Antibody Fv edits against shikimate kinase

Target, shikimate kinase from Desulfurobacteriaceae: MKDKIVLVGFMGSGKTTVGKLLSKVLKIPFVDLDEEIVKRTNMSIPCIFEKFGEERFREIERKTLVEFLLKPKNLVISTGGGAPTYKNNMELINKNSVSVYLKTDFEKLWERISKDSNRPLVRLGKEKVRDLLKRRLSHYEKAKIIIRTDELTPEEVVKKILPEVS

Starting heavy chain (HC) and light chain (LC), each numbered sequentially: VH: QVQLQESGPGLVKPSETLSLTCTVSGGFSEYYYWSWIRQPPGKGLEWIGYISDSGVADYNPSLRSRVTISVDTSKNQFSLKLSSVTAADTAVYYCARLLIYEGGYLPAFDIWGQGTMVTVSS VL: DIQMTQSPSSLSASVGDRVTITCQASQDIKKYLNWYQQKPGKAPKLLIYDATNLKTGVPSRFSGSGSGTDFTFTISSLQPEDIATYYCQQGDSEDLTFGLGTKVDIK

Computed backbone of the complex, before any changes:
Amino acid sequence: MKDKIVLVGFMGSGKTTVGKLLSKVLKIPFVDLDEEIVKRTNMSIPCIFEKFGEERFREIERKTLVEFLLKPKNLVISTGGGAPTYKNNMELINKNSVSVYLKTDFEKLWERISKDSNRPLVRLGKEKVRDLLKRRLSHYEKAKIIIRTDELTPEEVVKKILPEVS
Amino acid sequence: QVQLQESGPGLVKPSETLSLTCTVSGGFSEYYYWSWIRQPPGKGLEWIGYISDSGVADYNPSLRSRVTISVDTSKNQFSLKLSSVTAADTAVYYCARLLIYEGGYLPAFDIWGQGTMVTVSS
Amino acid sequence: DIQMTQSPSSLSASVGDRVTITCQASQDIKKYLNWYQQKPGKAPKLLIYDATNLKTGVPSRFSGSGSGTDFTFTISSLQPEDIATYYCQQGDSEDLTFGLGTKVDIK
């Protein structure tokens, strides 16, 4: 079994739900990378963006990602939606883990996230969210495993992942 | 450091097309929309529209029928065309960066150009 | 679209005075209101985002409060360099809307 399983995907793809289930089944810890960044910095991610800007956030995100990838411990890691796009992050993930892209059709993603008025991009409309997914898609598709989730429960998604990591 | 600079003619005849360019130093990102905002003399600010570096645009409904915003990433530029101008279109025109962060605050115009005065007159 | 009503349209105050400006939205915009300063002959500058958060580098005499429909911008001790027009702007919809501005002068 590989040391690390890394879940990548767009907002609303179910990374946290699948990650927690996988963690339970495999009896290894689950790590949400965004939560670790908040803990490490004692700052919300929006505050990091305002104070340091996007490039500094991406550097902090990358440093945190590398730290968890290199820990001598089995982990399930969920990344933020933008982490795979920065520098060679996706190559580092693939070198040090079994990467899994939770691929969900845009219409289903939009259905899930459009109810969350606290996401600024959602407030600006569907086409801006579609554009963001389009820009990121090629990075997500570099994952070792691609699971189409549209017709699957989280439990069924975990069942598809298990043979590839056991 | 990101800097924005407007350029274009300061005088435009009625019924013609106002055309401006904004040059961007510091690059494009998925978190920025590139915006035009205008201010008639002695008046307040009016948002015109914005565009992403991939070409996704949105416009103020009151100007939508006359406005086109475009982007040329190879030149680090975005532009404004406002057709069929009248004296009411006389204003200082600003380009500005609209920061949109998927999990946080915004939208806000965090960086502005210096502005360029455009007069519509015979 | 969301209309922003800003009060007063102008004011004069002495150096050291507390200055308060209000902005009212035509509908609930939660906390998604920004404040800008425009000094004479200059471009606007973002001071406060999401109602209460000071942008990095903005002096602490500036503050913002409010949520929903009613928002307040305060200068705790007016300085000569604070002569400007101040604008609110809502960020809760696709159609970004500014208030009409408040001109602040020194007596």
């Amino acid at each position: 079994m590989k040391d690390k399983i890394v879940l990548v995907g767009f907002m609303g793809s179910g990374k946290t739900t699948v990650g927690k289930l996988l963690s339970k089944v495999l009896k290894i810890p689950f790590v949400d990378l965004d939560e670790e960044i908040v803990k490490r910095t004692n700052m919300s991610i929006p505050c990091i963006f305002e104070k340091f800007g996007e490039e500094r956030f991406r550097e902090i995100e990358r440093k945190t990602l590398v730290e968890f990838l290199l820990k001598p411990k089995n982990l399930v890691i969920s990344t933020g939606g933008g982490a795979p796009t920065y520098k060679n992050n996706m190559e580092l993930i693939n070198k040090n883990s079994v990467s899994v892209y939770l691929k969900t059709d845009f219409e289903k993603l939009w259905e899930r996230i459009s109810k969350d008025s606290n996401r600024p991009l959602v407030r600006l409309g569907k086409e801006k969210v579609r554009d963001l997914l389009k820009r990121r898609l090629s990075h997500y598709e570099k994952a070792k495993i691609i699971i189409r989730t549209d017709e699957l429960t989280p439990e069924e998604v975990v069942k598809k992942i298990l043979p590839e990591v056991s | 450091q990101v800097q924005l600079q407007e350029s274009g003619p300061g005088l435009v005849k009625p019924s013609e097309t106002l055309s401006l360019t904004c040059t961007v130093s510091g690059g494009f990102s998925e978190y920025y929309y590139w915006s035009w905002i205008r201010q008639p003399p002695g008046k307040g600010l009016e948002w015109i529209g914005y565009i992403s570096d991939s070409g996704v645009a949105d416009y103020n409904p009151s100007l939508r029928s006359r406005v086109t915003i475009s982007v040329d990433t190879s030149k680090n530029q975005f532009s404004l065309k406002l057709s069929s101008v009248t004296a009411a279109d006389t204003a200082v025109y600003y380009c500005a960066r609209l920061l949109i962060y998927e999990g946080g605050y915004l939208p806000a115009f965090d960086i502005w150009g210096q502005g360029t005065m455009v007069t519509v007159s015979s | 679209d969301i209309q922003m009503t800003q009060s007063p349209s102008s004011l004069s105050a002495s150096v050291g005075d507390r200055v308060t400006i209000t902005c009212q939205a035509s509908q609930d915009i939660k906390k998604y209101l920004n404040w800008y300063q425009q000094k004479p002959g200059k471009a606007p500058k973002l001071l406060i985002y999401d109602a209460t958060n000071l942008k990095t580098g903005v002096p602490s005499r500036f503050s913002g409060s409010g949520s929903g429909t009613d928002f307040t911008f305060t200068i705790s001790s007016l300085q000569p360099e604070d002569i400007a027009t101040y604008y609110c702007q809502q960020g809760d919809s696709e159609d970004l809307t500014f208030g009409l501005g408040t001109k602040v002068d020194i007596k």

All structures and outcomes here are computed predictions, and none has been confirmed by experiment.

Trial 1 is HC L99P + LC G91A. HC L99 has no consistent target contact, and LC G91 hydrogen-bonds through its backbone to target R123. Predicted affinity is essentially unchanged, so the starting design remains the parent sequence. Proline also finds no consistent partner, and alanine keeps the backbone bond, which needs no particular side chain.

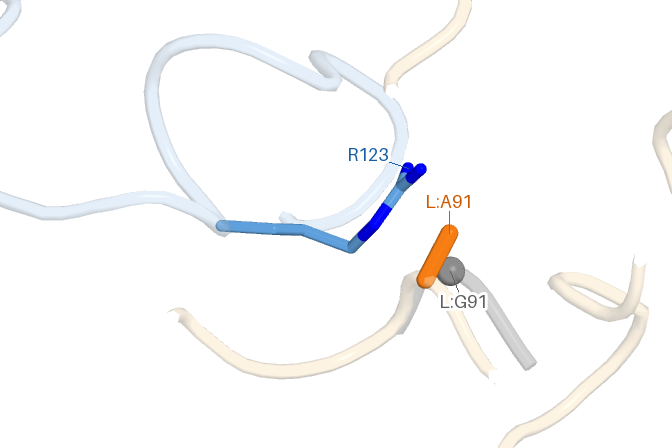
LC G91A beside target R123, with the old side chain gray, the new one orange and the target blue. Only one of the repeated predictions is pictured each time, with dashes for its possible hydrogen bonds; only those that persist from model to model count as bonds in the text.

Trial 2 is HC Y101F + HC G103K, both in CDR-H3. The tyrosine rests against target I45 and F49, while the glycine grazes target P46 and P120. The pair is predicted to improve binding and is carried forward. Phenylalanine keeps the tyrosine's contacts and adds target P46, while lysine makes only glancing contact. A ring without a hydroxyl may suit this nonpolar patch, though either edit could be responsible.

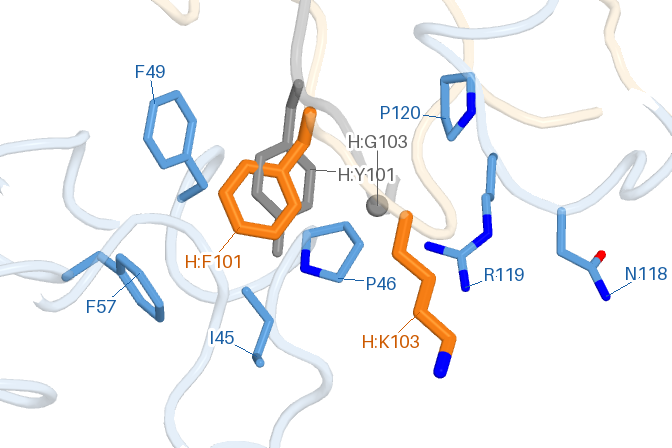
HC Y101F + HC G103K among target I45, P46, F49, N118 and P120.

Trial 3 is HC V56L + HC P107I. The CDR-H2 valine touches target D131, and the CDR-H3 proline touches target L124. This variant is expected to be a much stronger binder and becomes the parent sequence. Leucine reaches target K128 as well as D131, and isoleucine spans target P120, R123 and L124. HC K103 also gains a salt bridge to target E61. The larger aliphatic side chains probably fill the interface better, but their contributions cannot be separated.

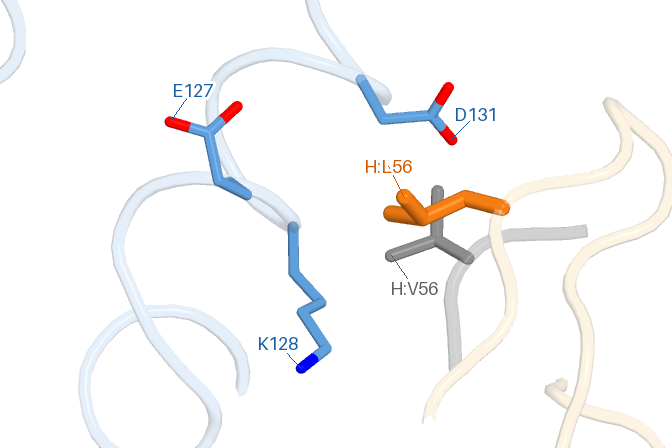
HC V56L beside target E127, K128 and D131.

Trial 4 is HC S29Y + HC Y105W. The CDR-H1 serine hydrogen-bonds to target E54. The CDR-H3 tyrosine lies against target N118, its backbone bonded to target R123. Predicted affinity is far lower, and both edits are dropped. The model cannot place the antibody reliably, so the new contacts are unknown. Crowding by either larger ring is one possibility.

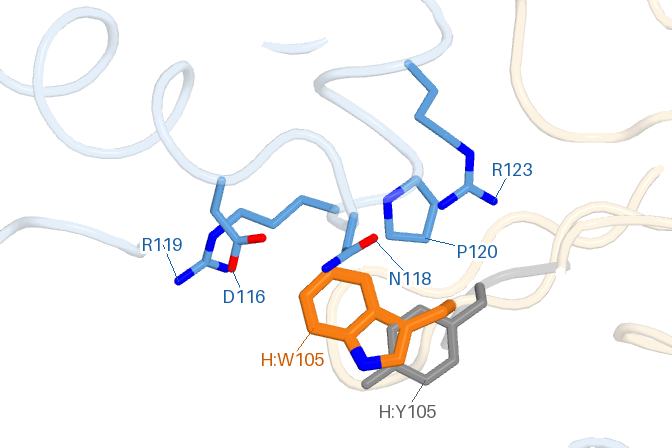
HC Y105W with target D116, N118, R119, P120 and R123.

Trial 5 is HC Y33L + HC G104R. The CDR-H1 tyrosine sits against target L124 and K128, and the CDR-H3 glycine skims target P46 and P120. By the model, the variant is far less likely to bind, so the parent sequence stands. No dependable complex emerges to explain this. Lost aromatic packing could matter, as could a bulky, charged residue where the loop may need flexibility.

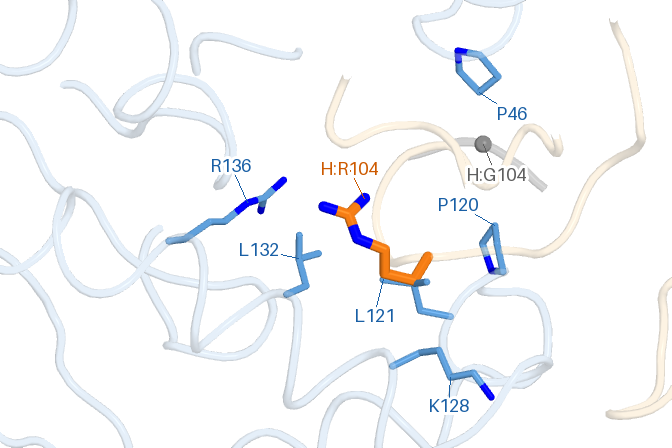
HC G104R overlaid on the parent sequence's pose, with target P46, P120, L121, K128, L132 and R136.

Trial 6 is HC Y105F + LC E94G. The tyrosine contacts target N118 and R123. The CDR-L3 glutamate touches target L124, forms a salt bridge with target K128 and shares a backbone hydrogen bond with target R123. The pair is inferior by the score and is not kept. Phenylalanine preserves the tyrosine's contacts, whereas glycine only brushes target R123 and L124. Losing the glutamate's interactions is therefore the likelier cause.

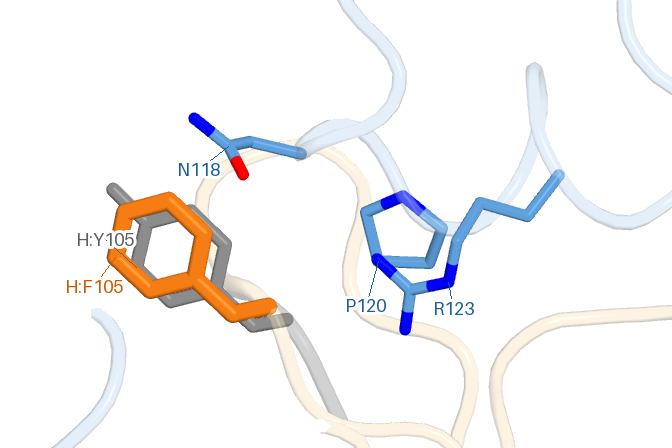
HC Y105F beside target N118, P120 and R123.

Trial 7 is HC S54E + LC L96F. The CDR-H2 serine hydrogen-bonds to target D131 and touches target R135, while the CDR-L3 leucine scarcely reaches target L124. The edits are predicted to impair binding severely and are discarded. The modelled arrangement is too uncertain to read contacts from. Glutamate might repel target D131, though an effect of the phenylalanine cannot be excluded.

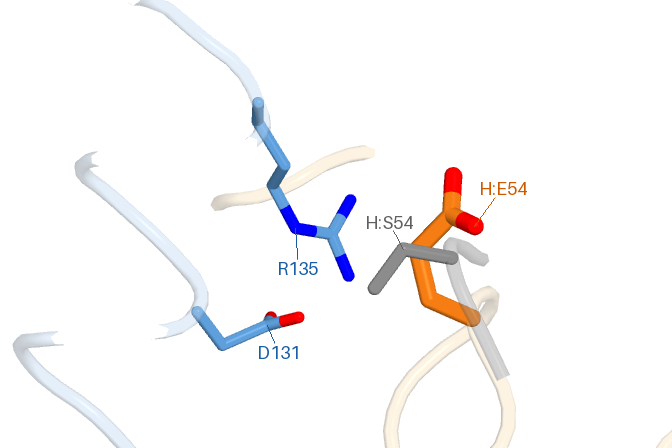
HC S54E beside target D131 and R135.

Trial 8 is HC Y31D + HC D58E. The CDR-H1 tyrosine lies against target F49, E54 and R58, and the CDR-H2 aspartate forms a salt bridge with target K128. Predicted affinity is higher, and both edits join the parent sequence. HC D31 still touches target F49 and E54 and now forms a salt bridge with target R58, while HC E58 keeps the bridge to target K128. The new charge pair plausibly outweighs repulsion from nearby target E54, although neither edit is tested alone.

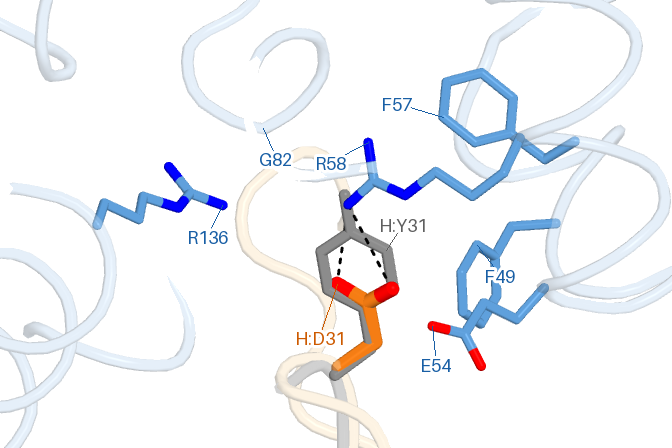
HC Y31D among target F49, E54, F57, R58 and R136.

Trial 9 is HC L106G + LC L96F. Both leucines make only marginal contact, the first with target P120 and R123, the second with target L124. The variant is expected to be a weaker binder and is set aside. The replacements remain marginal too. Elsewhere some polar contacts appear, but HC K103 loses its bridge to target E61, and packing against target N118 diminishes. Glycine may loosen CDR-H3, or the phenylalanine may displace its neighbours.

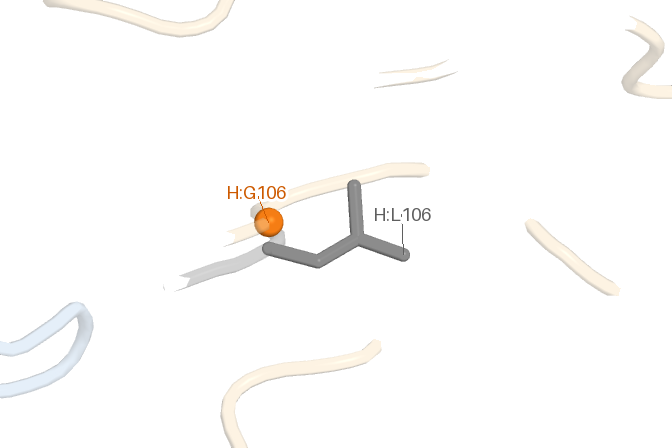
HC L106G, with no target residue near enough to be drawn.

Trial 10 is HC I107N + LC Y32F. The isoleucine covers target P120, R123 and L124. The CDR-L1 tyrosine touches target N118 and R123, hydrogen-bonding to the former. By the score this variant is far inferior, and the parent sequence stays. Asparagine merely grazes target R123, and phenylalanine retains only its packing against that residue. A polar amide probably makes a poor substitute for isoleucine on this largely nonpolar surface.

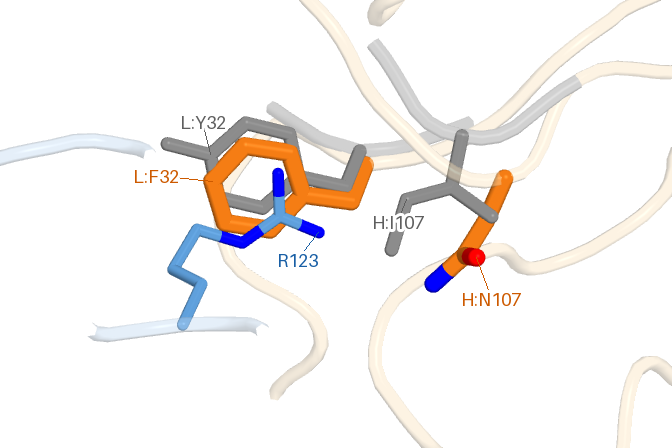
HC I107N + LC Y32F beside target R123, with the old binder overlaid on the new pose.

Trial 11 is HC D31Y + LC E94D. The HC aspartate pairs with target R58, and the LC glutamate with target K128. Predicted affinity is lower, so neither edit is retained. The restored tyrosine hydrogen-bonds to target R58 in place of the salt bridge, while LC D94 keeps both the bridge to target K128 and contact with target L124. Together with trial 8, this suggests a preference for an acid at HC 31, though the shorter LC side chain may also contribute.

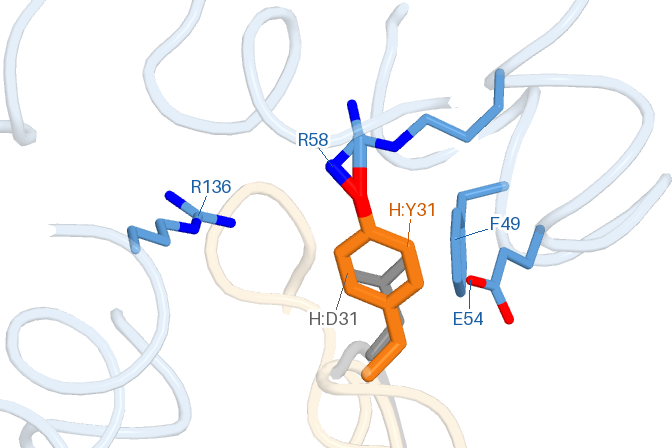
HC D31Y among target F49, E54, R58 and R136.

Trial 12 is HC E58G + HC K103L. The glutamate pairs with target K128, while the lysine forms salt bridges with target D34 and E61 and touches target I45. A much weaker binder is expected, and the edits are dropped. Glycine has no lasting contact, and leucine keeps only target I45. Removing charge pairs at both sites probably explains the decline, in unknown proportions.

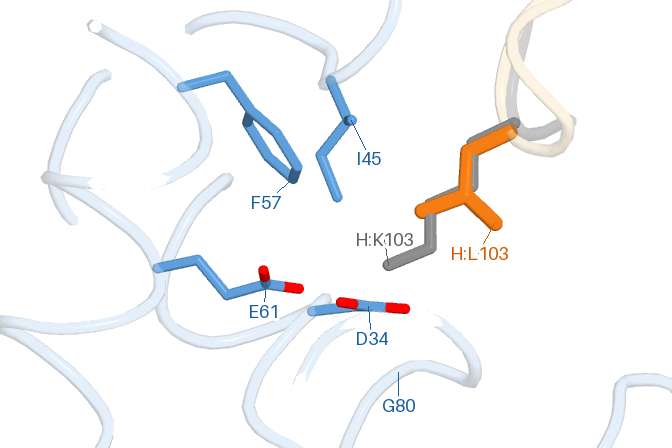
HC K103L among target D34, I45, F57, E61 and G80.

Trial 13 is HC F101Q + LC S93L. The phenylalanine nestles against target I45, F49 and F57, and the CDR-L3 serine lightly brushes target R123 and L124. The model rates this variant much less likely to bind, leaving the parent sequence unchanged. Glutamine holds only target F49, while leucine stays as peripheral as serine. The likely cost is removal of the aromatic ring from its hydrophobic patch.

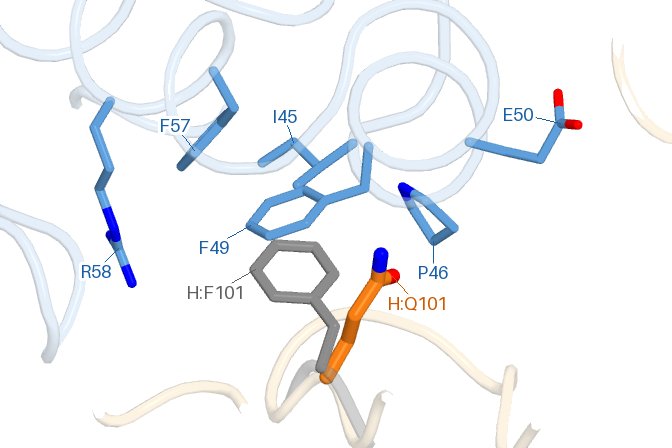
HC F101Q among target I45, P46, F49, E50, F57 and R58.

Trial 14 is LC Y32F + LC D95H. The tyrosine touches target N118 and R123 and hydrogen-bonds to the former, while the CDR-L3 aspartate has no regular target partner. The pair is superior by the score and is carried forward. Phenylalanine keeps the packing without the hydrogen bond, and histidine finds no partner, so the contacts do not explain the gain. The hydroxyl does appear dispensable, which points to HC I107N as the main liability in trial 10.

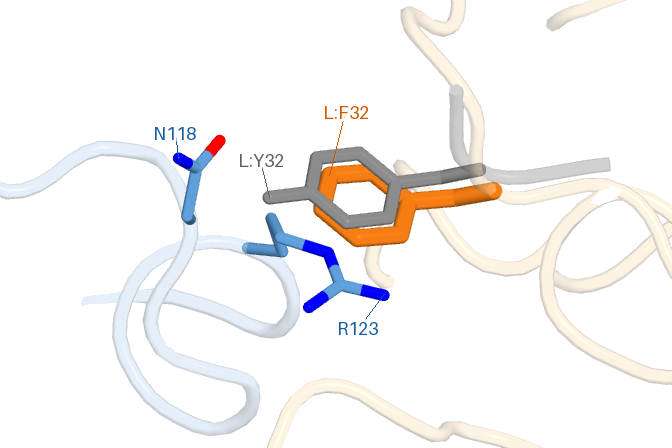
LC Y32F beside target N118 and R123.

Trial 15 is HC Y33W + LC F32L. The tyrosine lies against target L124 and K128, and the phenylalanine against target N118 and R123. Predicted affinity is much lower, and the parent sequence is retained. No trustworthy placement is available for inspecting contacts. Tryptophan may be too large for its site, or leucine may lack the flat face that suits packing against arginine.

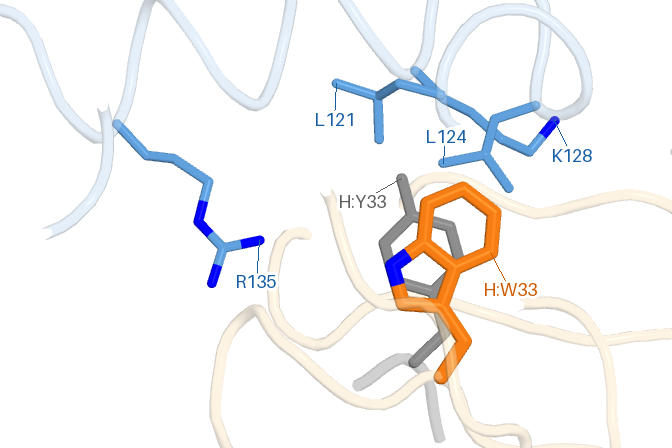
HC Y33W with target L121, L124, K128 and R135.

Trial 16 is HC E102L + HC K103Y. In CDR-H3, the glutamate forms a salt bridge with target R136, and the lysine pairs with target D34 and E61. These edits are predicted to impair binding greatly and are not adopted. Leucine now touches target L121 and L132. Tyrosine meets target I45, F49 and F57 and hydrogen-bonds to target R58. The added packing apparently cannot make up for the lost salt bridges.

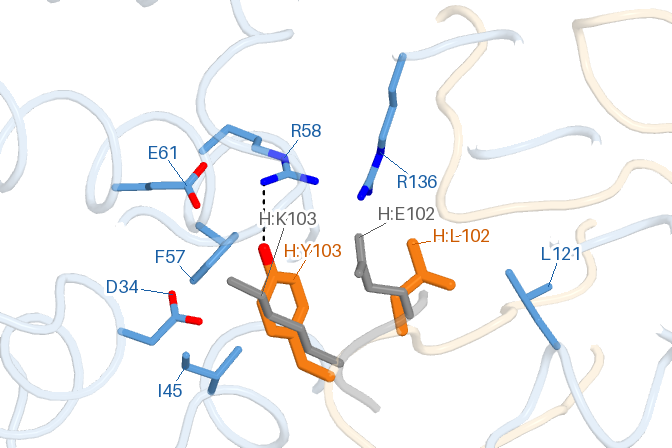
HC E102L + HC K103Y among target D34, I45, F57, R58, E61, L121 and R136.

The best design comes from trial 14 and is expected to be a much stronger binder than the start. It carries HC Y31D + HC V56L + HC D58E + HC Y101F + HC G103K + HC P107I + LC Y32F + LC D95H.

Final sequence: VH: QVQLQESGPGLVKPSETLSLTCTVSGGFSEDYYWSWIRQPPGKGLEWIGYISDSGLAEYNPSLRSRVTISVDTSKNQFSLKLSSVTAADTAVYYCARLLIFEKGYLIAFDIWGQGTMVTVSS VL: DIQMTQSPSSLSASVGDRVTITCQASQDIKKFLNWYQQKPGKAPKLLIYDATNLKTGVPSRFSGSGSGTDFTFTISSLQPEDIATYYCQQGDSEHLTFGLGTKVDIK

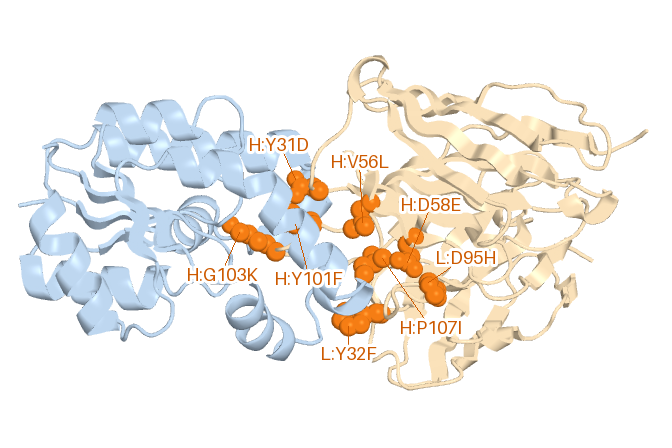
The whole final complex, with the target pale blue, the binder pale orange and side chains that differ from the start as orange spheres.

The predictions favor a binder that combines nonpolar packing with matched charges, although paired edits make each positional preference an inference. Packing is best served by phenylalanine at HC 101 against target I45, F49 and F57, isoleucine at HC 107 against target P120, R123 and L124, and leucine at HC 56 against target K128 and D131. Tyrosine suits HC 33, and LC 32 suits an aromatic ring that need not carry a hydroxyl.

For charge, the predictions favor lysine at HC 103 facing target D34 and E61, and acids facing the target's basic residues: HC 31 for target R58, HC 102 for target R136, and HC 58 and LC 94 for target K128. HC E30, HC D53 and LC D92 also form modelled salt bridges but are untested. The predictions argue against trading charge pairs for hydrophobic bulk, putting polar amides at HC 101 or HC 107, and cutting interface side chains down to glycine. More tentatively, they favor keeping the small hydrogen-bonding serines at HC 29 and HC 54.